# Fitting a minibinder to the HIT domain of an aprataxin-like protein

How do you grip a surface that is part exposed backbone and part greasy helix, with charged residues close by? That is the problem at this site on the HIT domain of the aprataxin-like protein from Schizosaccharomyces pombe. The edge of a strand offers hydrogen bonds, while the neighbouring helices offer nonpolar side chains to cover.

Here is the target: LKVYIESPESYKNVIYYDDDVVLVRDMFPKSKMHLLLMTRDPHLTHVHPLEIMMKHRSLVEKLVSYVQGDLSGLIFDEARNCLSQQLTNEALCNYIKVGFHAGPSMNNLHLHIMTLDHVSPSL

And here is our starting minibinder, 70 residues long: QVEYDIDNEEDRDALRDRFSDPGAIIEPSIWFDLRTNRLIFKATITYEDGDEFTRTRYEFVLEDNRWVEQ

Predicted starting complex, target first:
């Protein structure tokens, strides 16, 4: 993940970046849509989920704000591409989970934005 | 109903102690629920005793700066 925050312009699977965040498609997806939203701050590594709200509340609120705001259209468009073009944004909220997982699988603090594949939408 | 104030030092330590057992596999996670706009802390604690596994699941919702157990 560190390469994405350092040089996001160099990677095709980066679908959004600015000075603060990078949104990337996971190269080893666990679901039909699996996105990672991460801060570009290289010092926020190995943060245990229990400690996130105690130590990094403002970062969590910022990332969630991106999901609800500037990135919402992009996320819902991606979810429709992975699931169904007939789904409204409201319907898609039933099939998308957003969260931080346990352990330091990638060394950078990142927010998972994923579809709930065992609850598949129908056409 | 158990509540942990995330700005209170004693409550932070209590939460850490509860979910920091070296004899268990602890799988904590934080989720943002897009339907309700609420933050959720989930933890699964798995104890191994010989060939037996005991798994307990906990869920807290963040309300007014406090984790409130569900």
């Amino acid at each position: 993940l560190k390469v994405y925050i350092e040089s996001p312009e160099s990677y095709k699977n980066v679908i959004y970046y600015d000075d603060d965040v990078v949104l990337v498609r996971d190269m080893f997806p666990k679901s039909k849509m699996h996105l990672l939203l991460m801060t570009r701050d290289p010092h926020l590594t190995h943060v245990h989920p229990l400690e996130i709200m105690m130590k990094h509340r403002s970062l969590v609120e910022k990332l969630v704000s991106y999901v609800q705001g500037d990135l919402s259209g992009l996320i819902f468009d991606e979810a429709r591409n992975c699931l169904s073009q007939q789904l409204t944004n409201e319907a898609l909220c039933n099939y998308i989970k957003v969260g931080f997982h346990a352990g330091p699988s990638m060394n950078n603090l990142h927010l998972h934005i994923m579809t709930l594949d065992h609850v598949s939408p129908s056409l | 109903q158990v509540e942990y104030d995330i700005d209170n030092e004693e409550d932070r330590d209590a939460l850490r102690d509860r979910f920091s057992d070296p004899g268990a596999i602890i799988e904590p996670s934080i989720w943002f629920d897009l339907r309700t706009n609420r933050l959720i802390f989930k933890a699964t604690i798995t104890y191994e005793d010989g060939d037996e596994f005991t798994r307990t699941r906990y869920e807290f919702v963040l309300e007014d700066n406090r984790w409130v157990e569900q």

Every structure and binding outcome we discuss comes from computational prediction, and none from measurement.

At the outset, the binder's second strand pairs with the target backbone at V98 and F100, and its first helix lies against target L50 and M54. Each round makes a swap or two in the parent sequence, meaning the best design so far, and is compared with it.

## Round 1: P28Q and I30L

Together, P28Q and I30L in the second strand are predicted to boost binding. Proline has no backbone NH to donate. Q28 does, and it forms a backbone hydrogen bond with target A102, besides bonding to the backbone of target L50. L30 keeps the pairing with target F100 and shifts its packing from P49 to I52 and M53. We cannot divide the credit, and both swaps enter the parent sequence.

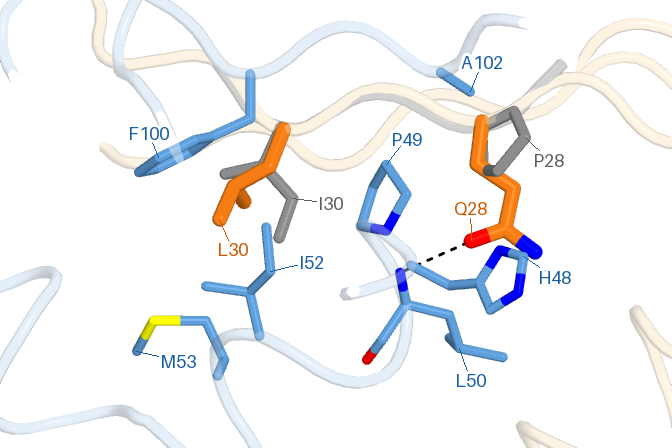
P28Q and I30L, with old side chains in gray, new ones in orange, and target residues including L50, I52, M53, F100 and A102 in blue. These views use one predicted model apiece and draw its polar contacts as dashes; a bond that most other predictions lack is treated as absent in the text.

## Round 2: I6Y and R16V

With I6Y in a loop and R16V in the first helix, predicted binding is weaker. Y6 still lies against target M53 and R57 and adds hydrogen bonds to their backbone. V16, however, gives up arginine's salt bridge to target E51 and only grazes L50 and M54. The lost charge pair may matter, though either swap could be responsible. We keep neither.

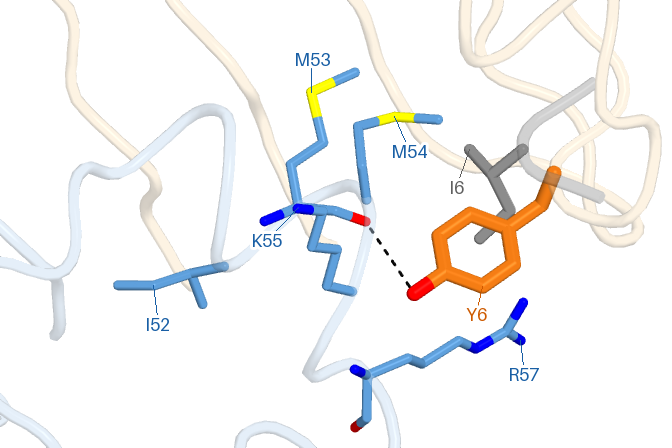
I6Y beside target I52, M53, M54, K55 and R57.

## Round 3: F32Y

F32Y, in the second strand, is predicted to diminish binding. Tyrosine retains phenylalanine's contacts with target V64, Q68 and V98, and even adds a hydrogen bond to Q68. Perhaps that bond does not repay the cost of stripping water from a hydroxyl between two valines. F32 stays.

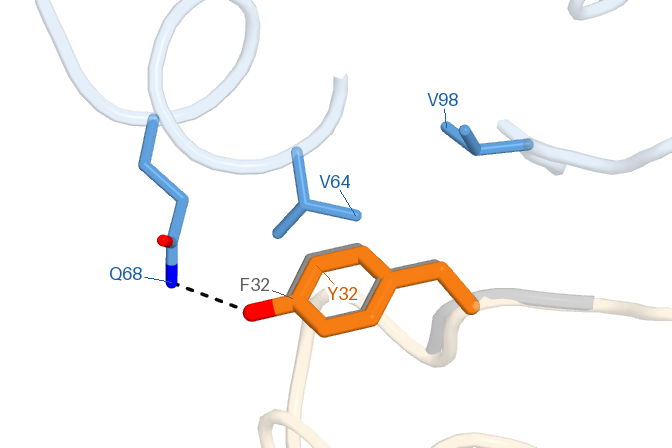
F32Y among target V64, Q68 and V98.

## Round 4: Q28M

The Q28M variant is predicted to bind slightly more weakly. Methionine preserves the strand's backbone bond to target A102 and touches H48, P49 and L50, but loses the hydrogen bond to the L50 backbone. Trading a polar tip for more nonpolar contact apparently gains nothing, so we keep glutamine.

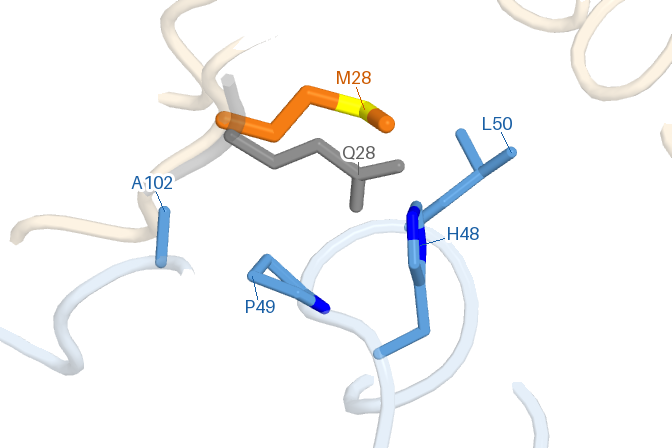
Q28M near target H48, P49, L50 and A102.

## Round 5: I6A

Trimming the loop residue with I6A probably makes predicted binding weaker. Isoleucine rests against target M53 and R57, whereas alanine only brushes R57. This suggests that some bulk is useful for covering this part of the target helix. The parent sequence stands.

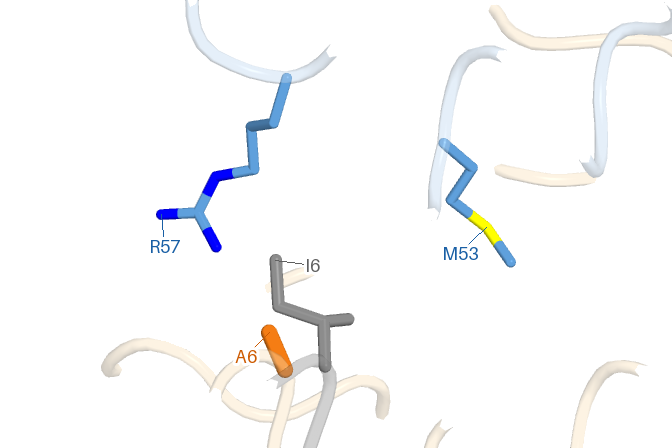
I6A opposite target M53 and R57.

## Round 6: Q28S

Q28S leaves predicted binding about the same. Serine hardly reaches target P49, L50 and A102, and glutamine's hydrogen bonds disappear, so those bonds seem dispensable and cannot alone explain the methionine result. A salt bridge from binder D7 to target R57 also goes, as it does in rounds 2 to 5, making it a poor explanation for those setbacks. Q28 remains.

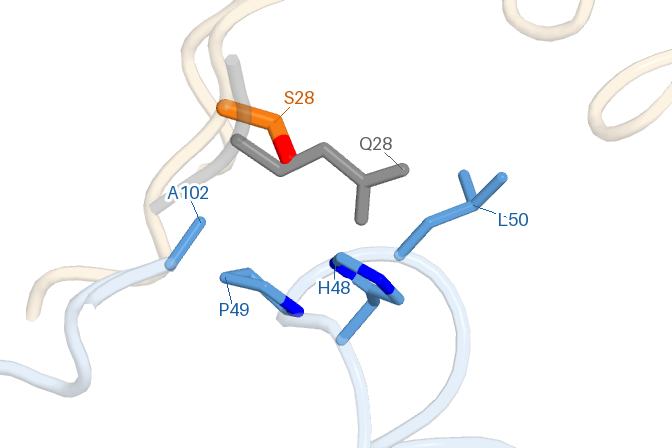
Q28S alongside target H48, P49, L50 and A102.

## Round 7: L62A

In the fourth strand, L62A makes essentially no difference to predicted binding. Leucine only skims target M53, and alanine has no lasting contact, as befits a peripheral position. Notice that the salt bridge from binder R16 to target E51 also drops out here without an evident penalty. We leave this swap behind.

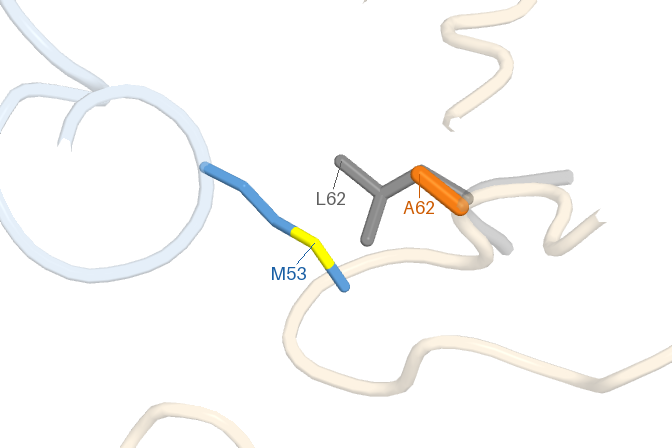
L62A and target M53.

## Round 8: R12F

For R12F, in the first helix, predicted binding is probably weaker. Arginine touches target M54, and the ring reaches both M54 and L50. Meanwhile binder L15 loses M54, and binder R16 and Q28 lose polar links to target E51 and L50. The ring may be unsettling its neighbours, and we do not adopt it.

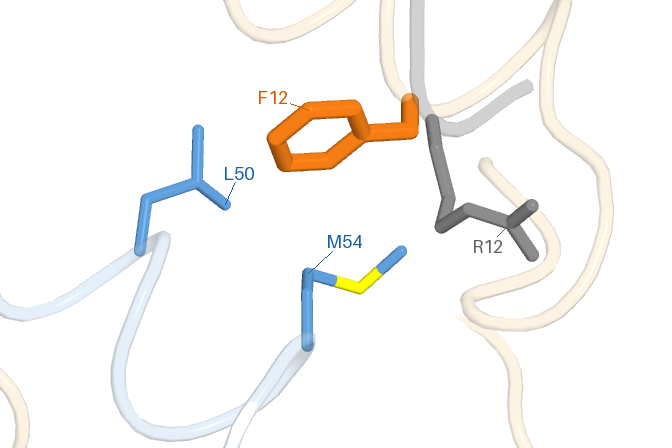
R12F next to target L50 and M54.

## Round 9: R12Q

At the same position, R12Q is predicted to boost binding slightly. Glutamine meets target M54 just as arginine does, so the contacts do not explain the gain. Possibly a neutral, flexible side chain sits more easily here than a charge or a rigid ring. Q12 joins the parent sequence.

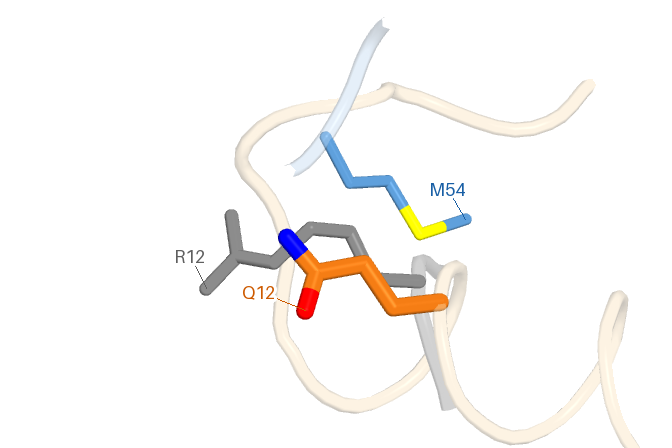
R12Q beside target M54.

## Round 10: Q28L and W31E

Combining Q28L and W31E in the second strand leaves predicted binding roughly unchanged. L28 touches target H48 and P49 but lacks glutamine's hydrogen bonds. E31 gives up tryptophan's contacts with target V98 and H101, keeps K97 and G99, and forms a salt bridge to K97. The charge pair may offset the lost packing, but we cannot separate the two swaps. Neither is carried forward.

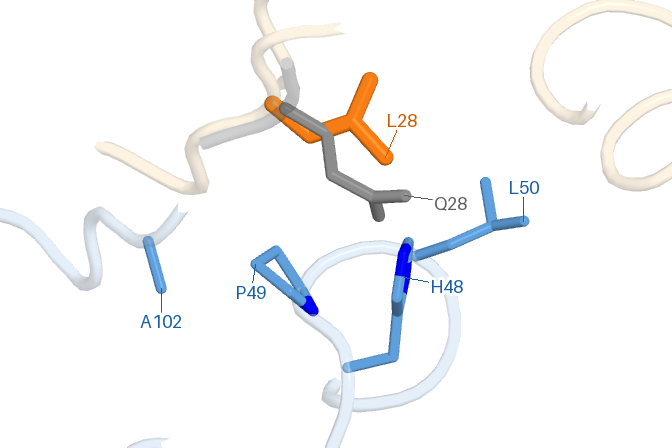
Q28L with target H48, P49, L50 and A102.

## Round 11: L39W

With L39W in the third strand, the design is predicted to bind more tightly. Leucine reaches target M53 and V60. Tryptophan holds on to both, extends to E61, V64 and F100, and hydrogen-bonds to E61. An indole plausibly suits this spot because its broad face covers nonpolar surface while its NH serves a polar neighbour. W39 enters the parent sequence.

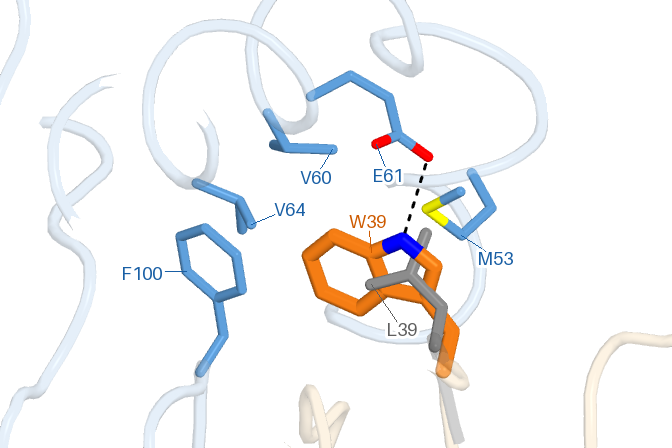
L39W among target M53, V60, E61, V64 and F100.

## Round 12: I6A and R35N

Two loop swaps, I6A and R35N, are together predicted to diminish binding. A6 loses isoleucine's hold on target M53 and makes only glancing contact with M54 and R57. N35 stays against target C93 and replaces arginine's packing against N94 with a hydrogen bond. Round 5 casts suspicion on alanine, but R35N is not tested alone. We drop both.

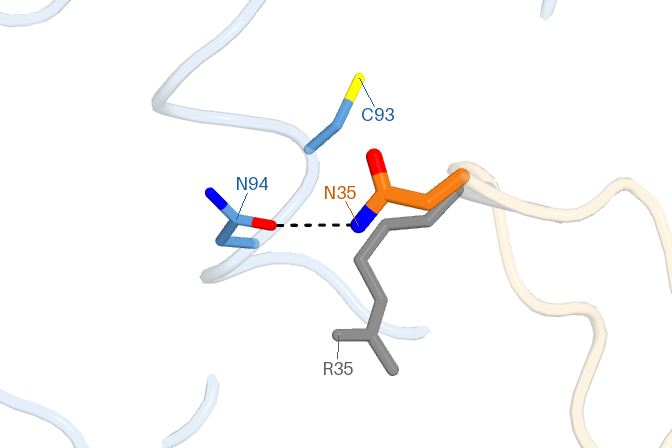
R35N near target C93 and N94.

## Round 13: S29V

After S29V, in the second strand, predicted binding is far weaker. Both side chains touch target H101, so the local contacts do not explain so large a change. Farther off, binder I6 loses target R57 and binder R16 moves from target E51 to H48, which may mean that the whole binder sits differently. Serine stays.

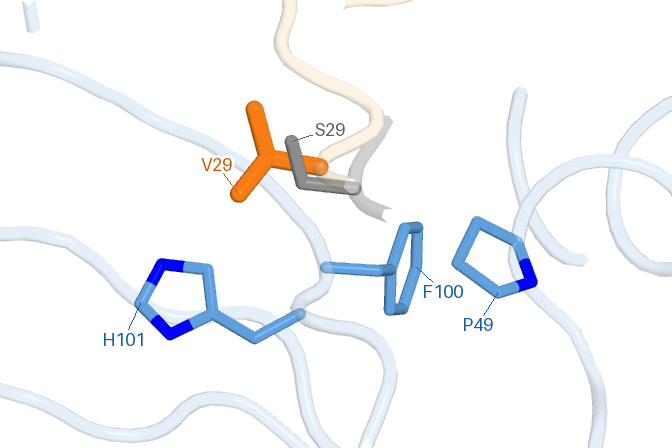
S29V with target P49, F100 and H101.

## Round 14: Q28V

The Q28V design is predicted to bind more weakly. Valine keeps the contact with target P49 and the backbone bond to A102, but lets go of L50, while binder F41 loses target P49. Since serine is tolerated in an earlier parent sequence with little contact at all, valine's branching close to the backbone may be the trouble. We retain Q28.

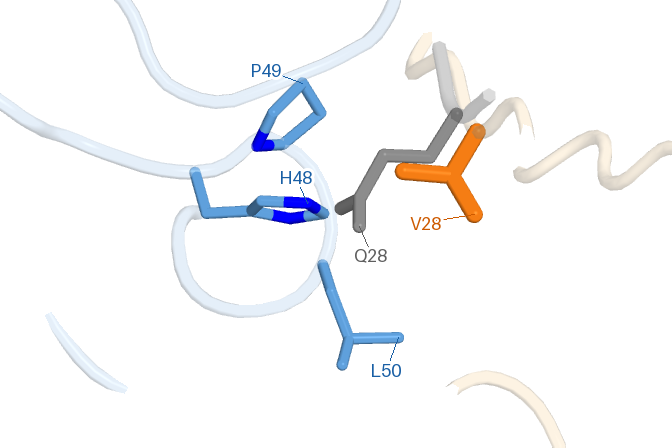
Q28V beside target H48, P49 and L50.

## Round 15: W31Y

Exchanging one aromatic for another with W31Y is predicted to diminish binding. Tyrosine still covers K97, G99 and H101 on the target strand but misses V98, and binder I6 slips off target M53 and R57. Glutamate also misses V98 in round 10, so perhaps tyrosine suffers from having neither tryptophan's breadth nor a compensating charge. W31 remains.

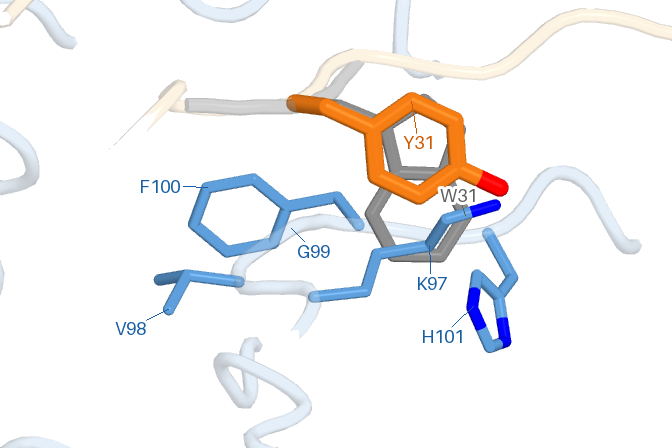
W31Y along target K97, V98, G99, F100 and H101.

## Round 16: F41Y

F41Y, in the third strand, makes predicted binding far weaker. Phenylalanine lies against target P49 and L50, whereas tyrosine keeps only L50, and binder R16 loses its salt bridge to target E51. A hydroxyl may be hard to accommodate on this nonpolar patch, forcing the interface to shift. We keep F41.

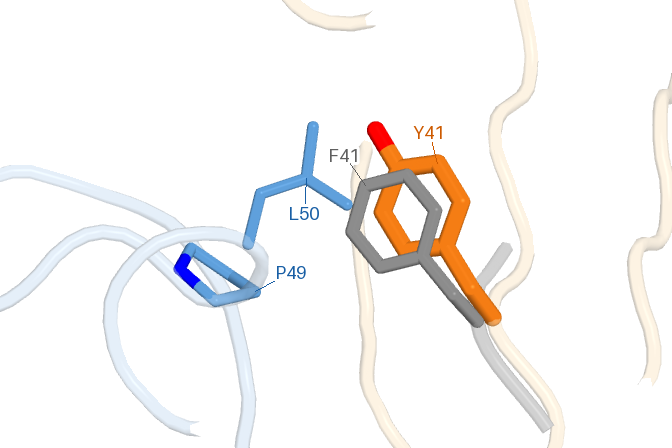
F41Y next to target P49 and L50.

## The design with R12Q, P28Q, I30L and L39W

The best design overall is the parent sequence from round 11. It is predicted to bind far more tightly than the start, with moderate confidence in the modelled interface.

Its sequence is: QVEYDIDNEEDQDALRDRFSDPGAIIEQSLWFDLRTNRWIFKATITYEDGDEFTRTRYEFVLEDNRWVEQ

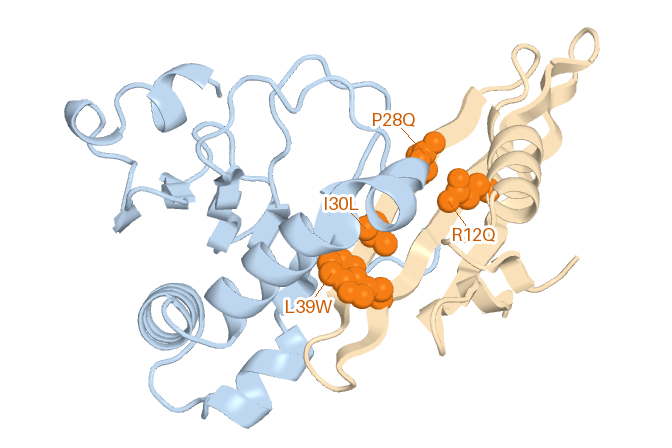
The whole final complex, with the target pale blue, the binder pale orange, and the side chains from R12Q, P28Q, I30L and L39W as orange spheres.

So what does this target want? The predictions favor a binder strand whose positions 28, 30 and 32 pair with the target backbone at A102, F100 and V98. Glutamine suits binder position 28, though serine does about as well, and leucine accompanies it at 30. Position 29 favors serine over valine, and 31 favors tryptophan over tyrosine.

Against the target helices, the predictions favor nonpolar cover from the binder: tryptophan at 39, which also bonds to target E61, phenylalanine at 32 and 41, and probably the bulk of isoleucine at 6. Glutamine has a slight edge at 12. Binder R16 pairs with target E51, although no swap isolates its value.

The things to avoid in the binder, by these predictions, are tyrosine at 41 and valine at 29 above all, then tyrosine at 31 or 32, valine at 28, and probably alanine at 6 or phenylalanine at 12. An extra hydrogen bond is no guarantee of stronger predicted binding, and the clearest gains here come when new polar bonds arrive together with new nonpolar packing.